# Swapping side chains on a minibinder for a Microthrix macro domain

The target is a macro domain-containing protein from Microthrix: MITVVAGDLTRQDTQVVVNAANRQLAHGGGVAAALVRAGGPSVQSESDSWVAEHGPLADGQAAVTTAGDMVATWIVHVAGPIYSGSDDDPTKLAATVTAALDAVVSLDARSVAMPAISAGIYGYPIDEALAVITDAATRWEADHPEWGGEIRFVAFEAEVAERWHKLVGAAS

The starting design is a 77-residue minibinder: MVLILKIRLKRDSDGHIYEIYLYKNDDGTYTIRVKNENTGEEEDVVIDNEEEAFRVLETIKKAVENGKDLFGPDFFI

The predicted pose of the binder on its target:
């Protein structure tokens, strides 16, 4: 089931929250910094340990940490593309969404909250990003009929949530 | 880390002054620091390489020009 809410990603009651991270998992700003503030310092220290063991996130790779003091249990960290305008951008963004959702299955979780990955400082045009993310999640759900959980798209601004909700309605 | 450039921009909507810094880090990554001089709000972003760092700088410059709240929850994702 795919849902859309206007709200604060750090306050979602899903089992998993997806972080729009950088490859170093250095959560110095934006959504990533907000998740560390909400979850506490263990989010960054666990992220540092993950990078020490595996190196920086690769394309299509997800890292998992606990969510610390948040309502959620886990944070799934993925690094979406920095928008280049090339034809590869939608493929990379779709692969990022798939990696996040595959990690949710690996955690045996049934609910995940996801932001508009790459649509902020990484420069992905907002309507294009919402369309790519919605298509990737819809295709992933069709490929995982046994999963039966919730994919929740979260936007802070109500206008963005409305635009995303229309895309989700059209995709069903 | 080494300062590569500094950009100073005025947001037309409220007259707030933004300073944007690009640093090259010792490990070969880049840090962009965005600061609002009027509020004192500040955020850092780590970027892997120079080409991507300049694309992010352009995104930030356009966001200031369009009157976006750079410190709102939706911008740094």
């Amino acid at each position: 089931m795919i849902t859309v809410v206007a709200g604060d990603l750090t306050r979602q009651d899903t089992q998993v929250v997806v972080n729009a991270a950088n490859r170093q998992l250095a959560h110095g700003g934006g959504v990533a910094a907000a998740l560390v503030r909400a979850g506490g310092p263990s989010v960054q220290s666990e992220s540092d340990s993950w990078v020490a063991e595996h190196g920086p996130l690769a394309d299509g790779q997800a890292a998992v940490t606990t969510a610390g003091d948040m309502v959620a249990t886990w944070i799934v960290h993925v690094a979406g593309p920095i928008y280049s305008g090339s034809d590869d951008d939608p493929t990379k963004l779709a692969a990022t969404v798939t990696a996040a959702l595959d990690a949710v299955v690996s955690l045996d979780a049934r609910s995940v909250a996801m932001p508009a990955i790459s649509a902020g400082i990484y420069g992905y045009p907002i309507d294009e990003a919402l369309a790519v993310i919605t298509d990737a999640a819809t295709r992933w759900e069709a490929d995982h009929p046994e999963w039966g959980g919730e994919i929740r798209f979260v936007a802070f601004e109500a206008e963005v949530a409305e635009r995303w909700h229309k895309l989700v309605g059209a995709a069903s | 880390m080494v300062l590569i450039l500094k950009i100073r921009l005025k947001r037309d909507s409220d007259g707030h002054i933004y300073e944007i810094y690009l640093y090259k880090n010792d490990d070969g990554t880049y840090t962009i620091r965005v600061k609002n001089e009027n509020t004192g709000e500040e955020e850092d972003v780590v970027i892997d390489n120079e080409e991507e760092a300049f694309r992010v700088l352009e995104t930030i410059k356009k966001a200031v020009e369009n009157g976006k709240d750079l410190f709102g929850p939706d911008f740094f994702i």

The site on the target is mostly loops: Asn22 to Gly30, Ile82 to Ser84 and Ala116 to Gly123, with Ala20, Val31 and Phe156 alongside. The binder meets it with its fourth strand (around residues 43 to 47), its helix and its C-terminal tail.

Every structure and binding effect described here is predicted by computation, not measured. Each round applies a few swaps to the baseline, the best design so far. Swapped residues belong to the binder, and the partners they touch belong to the target.

## Round 1: Glu52Gly, Phe75Tyr, Ile77Pro

Helix residue Glu52 rests on Ile82. In the tail, Phe75 lies on Gly120 and Ile121, and Ile77 on Ala20, Val31 and Ala116. What happens when all three change?

Prediction: The ranking hardly moves, and the baseline stays. Gly52 only grazes Ile82, and Tyr75 keeps its packing but loses a backbone hydrogen bond to Ile121. Pro77 settles against Ala20, Ile121 and Tyr122, with a backbone bond to Ser118. Gains and losses may cancel.

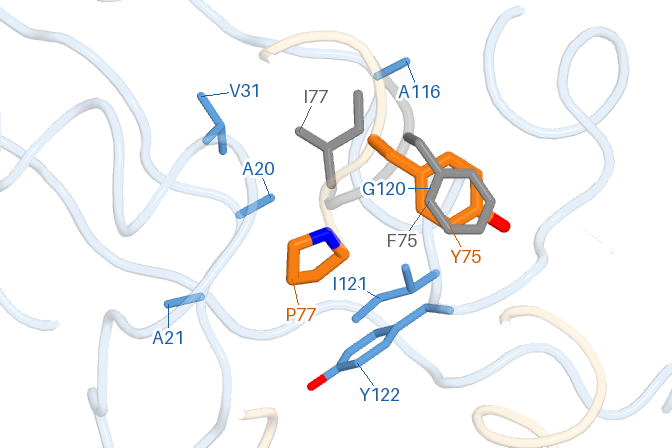
Ile77Pro and Phe75Tyr near Ala20, Gly120 and Ile121, with old side chains gray, new ones orange and target residues blue. These views use one predicted model apiece and draw its polar contacts as dashes; a bond that most other predictions lack is treated as absent in the text.

## Round 2: Asp74Phe, Phe75Gln, Ile77Gln

Asp74 hydrogen-bonds to the backbone of Phe156 and Glu157, while Phe75 and Ile77 hold the Gly120–Ile121 loop. Can the tail trade its polar and nonpolar roles?

Prediction: Computed binding falls sharply. No reliable pose emerges, so contacts cannot explain the drop. Removing two hydrophobic side chains and Asp74's hydrogen bonding together may be too much.

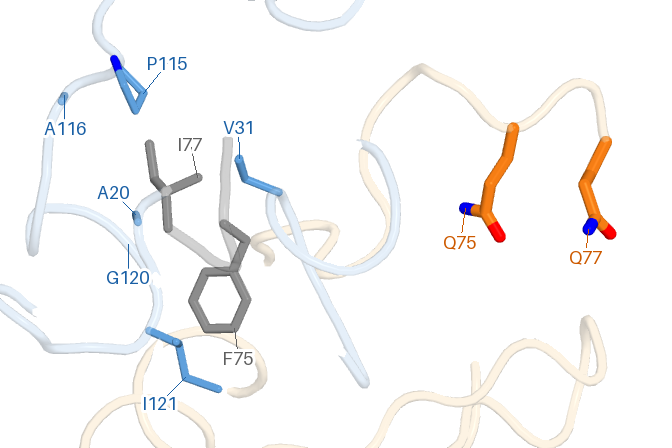
Ile77Gln and Phe75Gln, overlaid on the baseline pose near Val31, Ala116 and Ile121.

## Round 3: Asp44Leu, Phe76Ile

Strand residue Asp44 pairs its backbone with Gly29, and tail residue Phe76 sits on Gly30 and Ile121. How do two branched aliphatic side chains fare?

Prediction: The variant ranks worse. The pose shifts, Leu44 loses the Gly29 pairing, and Ile76 moves to Val31 and Ala116, taking over backbone bonds to Gly120 and Ile121. The rearrangement probably costs more than it returns.

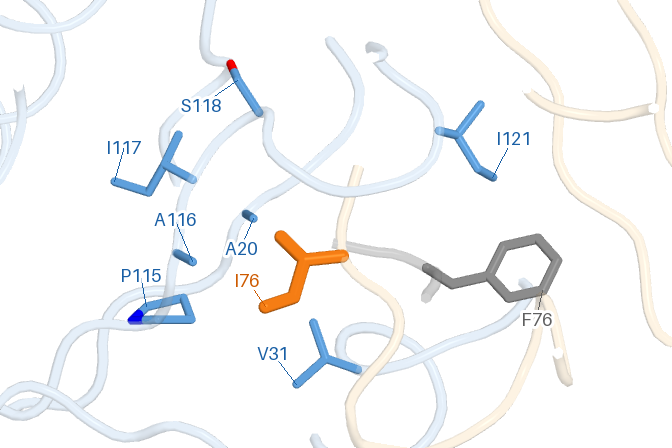
Phe76Ile beside Val31, Ala116 and Ile121.

## Round 4: Arg55His, Phe76His

Arg55 reaches from the helix to Ser84, and Phe76 touches Gly30 and Ile121. Will histidine serve in both places?

Prediction: Computed binding goes down a long way. His55 has no lasting partner. His76 moves to Val31 and bonds to the Ile121 backbone in place of Phe75, while Ile77 leaves Val31 and Ala116. A smaller, more polar ring may seat the tail less well.

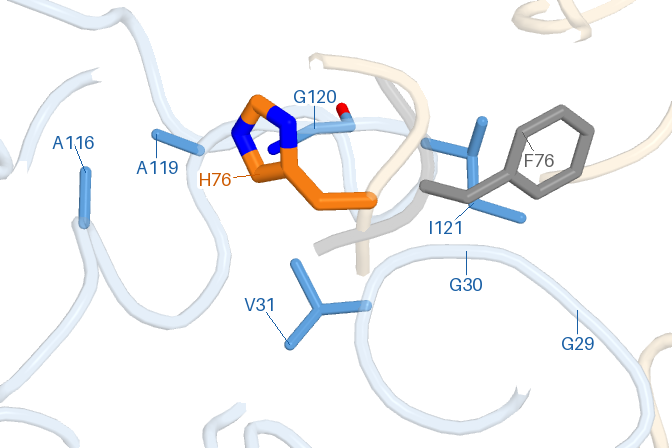
Phe76His among Gly30, Val31 and Ile121.

## Round 5: Glu52Ile, Phe76Leu

Glu52 leans on Ile82, and Phe76 on Gly30 and Ile121. What do isoleucine and leucine make of these spots?

Prediction: This pair ranks worse. The binder shifts, putting Ile52 on Ser84 and Leu76 on Val31, Pro115 and Ala116. Despite new polar contacts elsewhere, the salt bridge from binder Asp48 to Arg23 breaks, which may contribute.

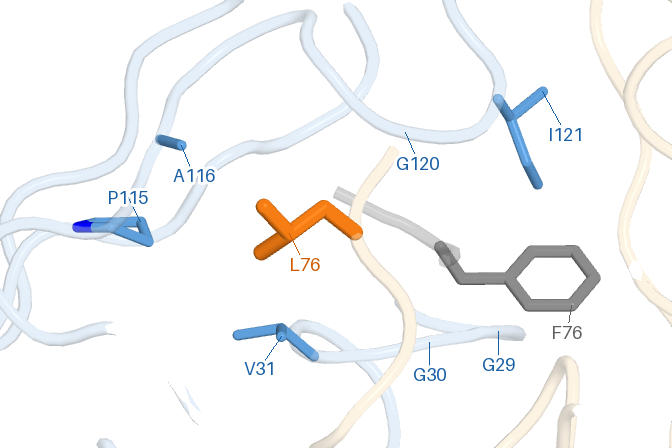
Phe76Leu near Val31, Pro115 and Ala116.

## Round 6: Asn36Asp, Glu52Asp

Asn36, on the third strand, has no regular target partner, and Glu52 touches Ile82. What comes of an aspartate at each?

Prediction: Computed binding goes up, and this becomes the baseline. Asp36 stays off the interface, Asp52 still touches Ile82, and binder Arg55 now joins it there. The shorter acid may leave room for the arginine, though either swap could be responsible.

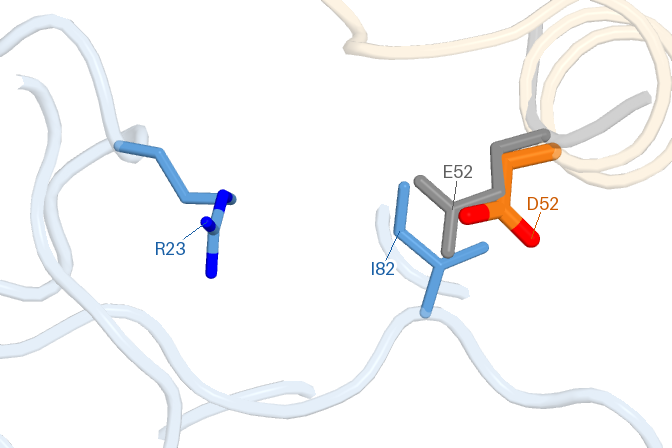
Glu52Asp with Arg23 and Ile82.

## Round 7: Val45Thr, Lys62Arg, Gly72Ala, Ile77Gln

Strand residue Val45 touches Ile121, and Ile77 rests on Val31 and Ala116. Lys62 and Gly72 make no consistent contact. How does the site take two more polar side chains?

Prediction: The design ranks better, and all four swaps carry forward. Thr45 hydrogen-bonds to Asn22, and Gln77 to the Ala116 backbone while still touching Val31. Binder Asp44 adds a backbone bond to Gly28. Arg62 and Ala72 stay clear, so the new hydrogen bonds are the likeliest explanation. Evidently Gln77 alone does not account for round 2.

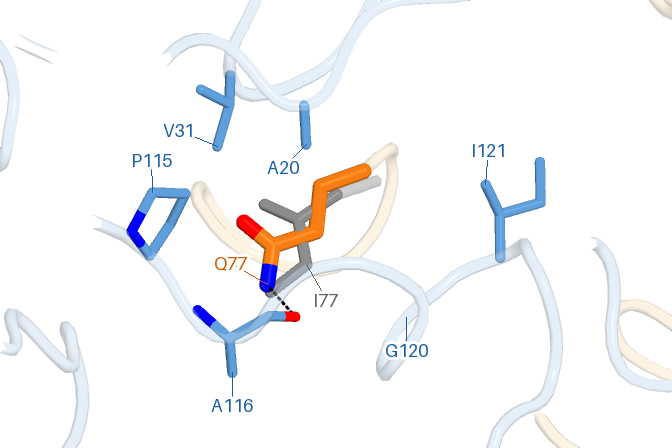
Ile77Gln beside Val31, Ala116 and Ile121.

## Round 8: Val46Ile, Thr59Val, Asp74Gln

Strand residue Val46 touches Gln24, and helix residue Thr59 meets Ile121 and Gly123. Asp74 lies on Phe156, close to the like-charged Glu157. Does removing that charge matter?

Prediction: Computed binding is about level, and the baseline holds. Gln74 hydrogen-bonds to Glu157, Ile46 extends to Ala26, and Val59 keeps the same partners. Small losses elsewhere, including binder Ile60's contact with Ile121, may offset the gains.

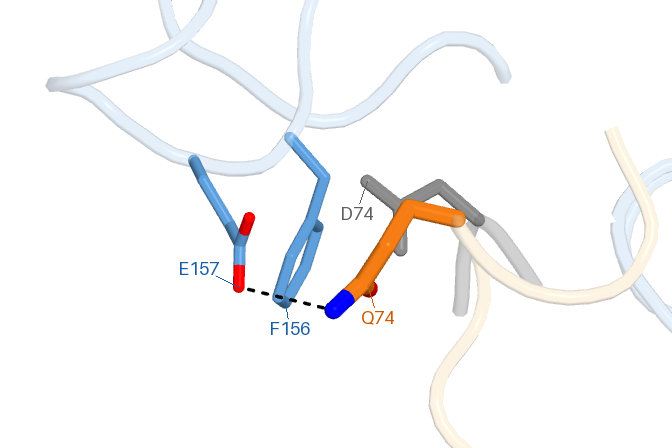
Asp74Gln next to Phe156 and Glu157.

## Round 9: Thr45His, Arg55Thr, Val56Lys, Pro73Trp

Thr45 bonds to Asn22, Arg55 covers Ile82 and Ser84, Val56 bridges Ile82 and Ile121, and Pro73 touches Phe156. What if strand, helix and tail change together?

Prediction: The result ranks far worse, with no trustworthy placement on the target. A charged lysine between two isoleucines is one suspect, but the cause cannot be singled out.

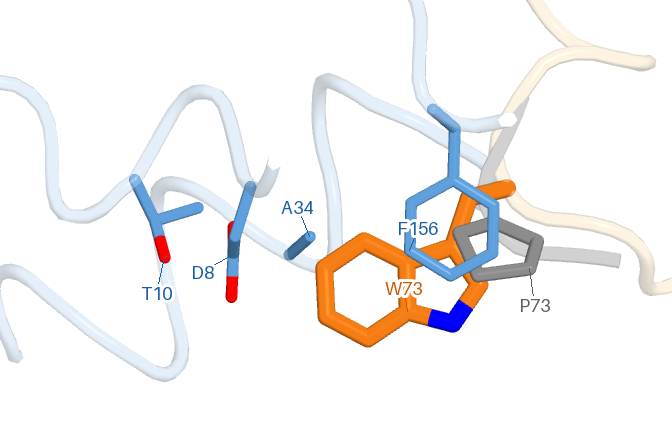
Pro73Trp with Asp8, Ala34 and Phe156.

## Round 10: Asp44Ala, Asp52Thr, Val56Phe, Phe76Val

Asp44 pairs with Gly28 and Gly29, Asp52 and Val56 touch Ile82, and Phe76 spans Gly29, Gly30 and Ile121. Can bulk move from the tail to the helix?

Prediction: Computed binding drops steeply, and the pose is too uncertain to read. Phe56 might crowd the helix interface while Val76 leaves a gap.

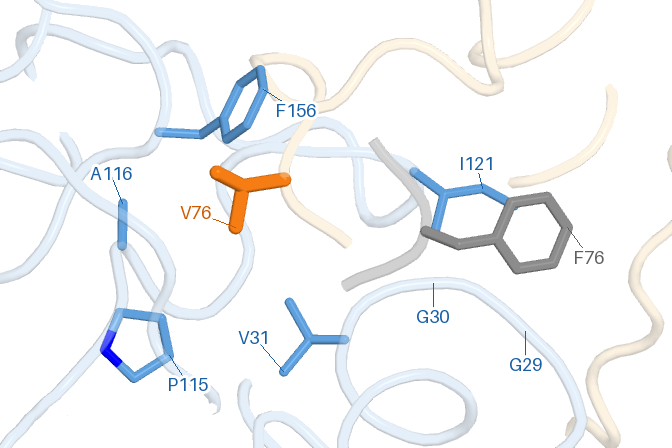
Phe76Val, overlaid on the baseline pose near Gly29, Gly30 and Ile121.

## Round 11: Glu43Asn, Asp44Ser, Glu50Leu

Glu43 touches Gly29 and bonds to the Gly30 backbone, Asp44 pairs with Gly28 and Gly29, and helix residue Glu50 has no steady partner. What does shedding three acids do?

Prediction: Up goes computed binding, giving a new baseline. Asn43 keeps the Gly29 contact without the Gly30 bond, Ser44 keeps the pairing, and Leu50 stays off the target. Binder Gln77 gains Ala20. The contacts explain little here, though small neutral polar residues may suit the glycine-rich loop.

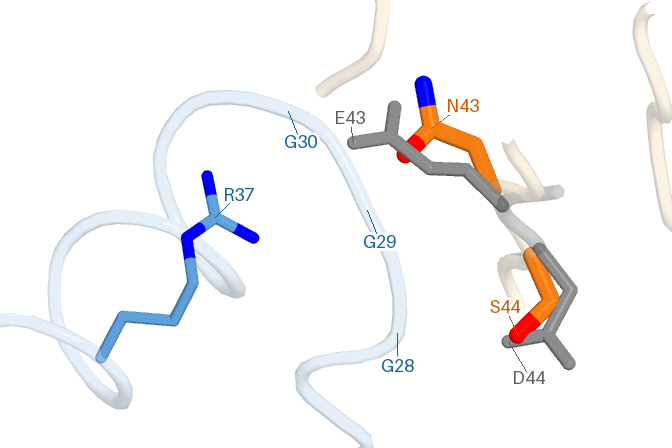
Glu43Asn and Asp44Ser along Gly28, Gly29 and Gly30.

## Round 12: Asn43Ile, Ile47Tyr, Phe76Leu, Gln77Ser

Asn43 touches Gly29, Ile47 skims Ile82, Phe76 lies on Gly29 and Ile121, and Gln77 bonds to Ala116. How does resizing both strand and tail play out?

Prediction: It ranks much worse. Tyr47 reaches Ile82, but the strand loses its hydrogen bonds to Gly28, Gly29 and Asn22. Leu76 slides to Gly30, and Ser77 lacks the Ala116 bond. The lost polar network probably outweighs the added packing.

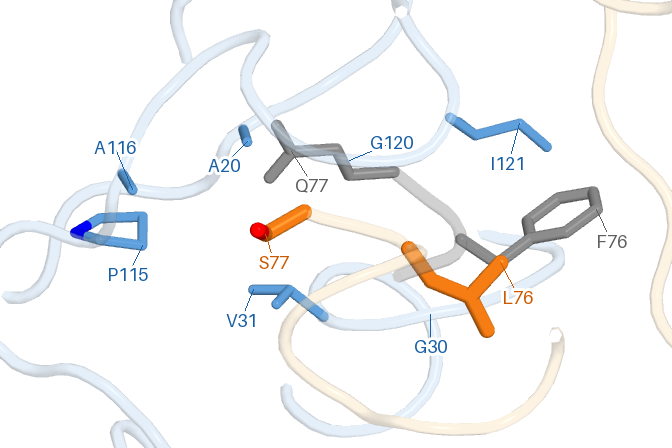
Gln77Ser and Phe76Leu near Gly30, Val31 and Ala116.

## Round 13: Asn43Val, Val56Met, Thr59Trp, Phe76Leu

Asn43 and Phe76 both touch Gly29, while Val56, Thr59 and Phe76 share Ile121. What happens with larger side chains on the helix?

Prediction: Computed binding goes down. Met56 and Trp59 leave Ile121 for Tyr122, and Trp59 bonds to the Tyr83 backbone. Leu76 only brushes the target, and Gln77 loses its Ala116 bond. Uncovering Ile121 is a plausible cost.

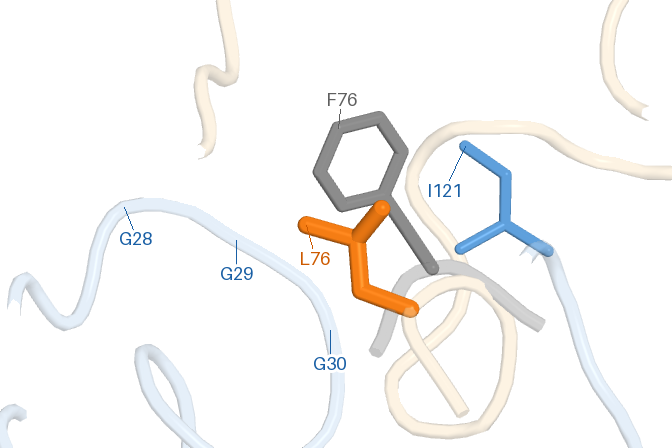
Phe76Leu beside Gly29, Gly30 and Ile121.

## Round 14: Val46Ile, Thr59Val, Lys61Leu

Val46 meets Gln24, Thr59 meets Ile121 and Gly123, and Lys61 has no regular partner. Does a more hydrophobic set change anything?

Prediction: The ranking is essentially unchanged, so the baseline remains. Ile46 again adds Ala26, Val59 packs as threonine does, and Leu61 stays away. Threonine's hydroxyl appears dispensable at 59.

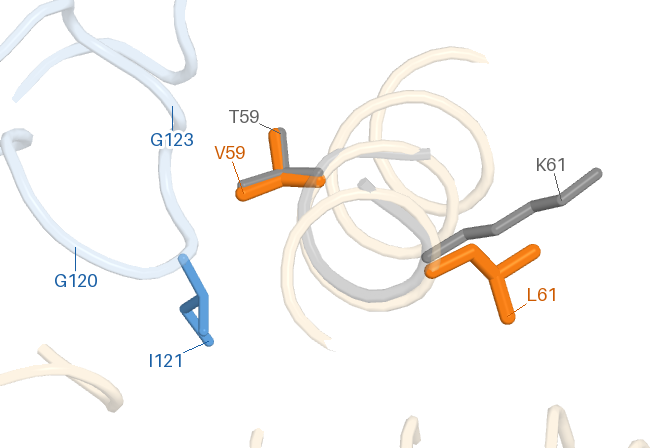
Thr59Val and Lys61Leu, shown with Gly120, Ile121 and Gly123.

## Round 15: Ser44Leu, Ile47Tyr, Pro73Leu, Phe76Met

Ser44 pairs with Gly28 and Gly29, Ile47 grazes Ile82, Pro73 touches Phe156, and Phe76 covers Gly29 and Ile121. How does this combination compare?

Prediction: Computed binding is far lower. Tyr47 packs against Ile82, Leu73 adds Val31, and Met76 moves to Gly30. However, Leu44 keeps only the Gly28 bond, and the bonds to Asn22 and Ala116 vanish. As in round 12, extra packing seems a poor trade for them.

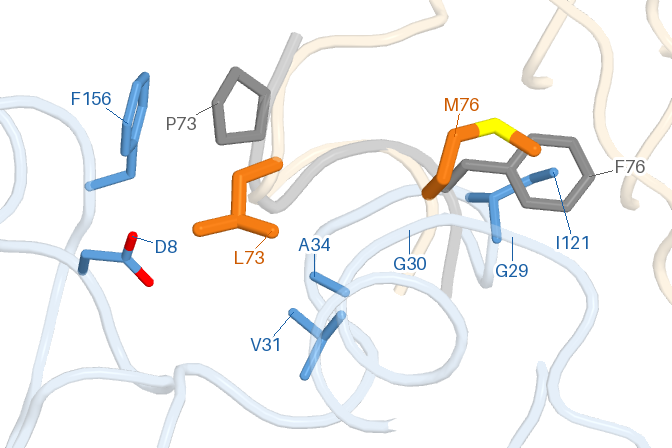
Phe76Met and Pro73Leu near Gly30, Val31 and Phe156.

## Round 16: Arg55Tyr, Thr59Val, Phe75Asn

Arg55 lies on Ile82 and Ser84, Thr59 on Ile121 and Gly123, and Phe75 on Gly120 and Ile121. What if the helix gains a ring and the tail loses one?

Prediction: The variant ranks about even, and the baseline stands. Tyr55 spreads over Ile82, Tyr83 and Gly123, and Val59 keeps its partners. Asn75 makes only faint contact, and Gln77 loses its Ala116 bond. The helix may gain what the tail gives up.

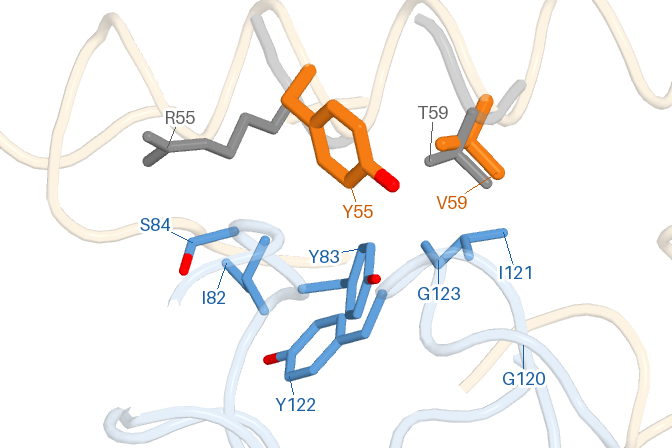
Arg55Tyr and Thr59Val facing Ile82, Tyr83, Ile121 and Gly123.

## The resulting design

The best design comes from round 11: MVLILKIRLKRDSDGHIYEIYLYKNDDGTYTIRVKDENTGEENSTVIDNLEDAFRVLETIKRAVENGKDLFAPDFFQ

It carries Asn36Asp, Glu43Asn, Asp44Ser, Val45Thr, Glu50Leu, Glu52Asp, Lys62Arg, Gly72Ala and Ile77Gln. It ranks far better than the start, and its interface is predicted with confidence.

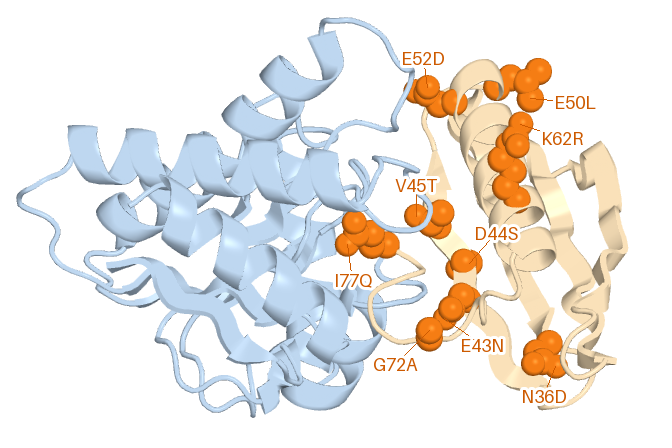
The final complex, with the target pale blue, the binder pale orange and the changed side chains as orange spheres.

## What this target wants

Because swaps always come in groups, these preferences are inferences. Along the binder's strand, the predictions favor small polar residues: Asn43 against the target's Gly29, Ser44 pairing with Gly28 and Gly29, and Thr45 bonding to Asn22. Just beyond, Asp48 supplies a salt bridge to Arg23.

On the helix, they favor Asp52 and a long or broad side chain at 55, arginine or tyrosine, over the target's Ile82. Compact residues suit the approach to Ile121: valine at 56, and threonine or valine at 59.

In the tail, they favor Pro73 on the target's Phe156, Phe76 across Gly29 and Ile121, and a glutamine at 77 that can reach the Ala116 backbone. Positions 46, 74 and 75 look more forgiving.

Above all, avoid replacing Phe76, since every variant without it ranks worse. The predictions also discourage nonpolar residues at 43 and 44, tyrosine at 47, and bulk or charge at 56, and they give no reason to trade the strand's hydrogen bonds for extra packing.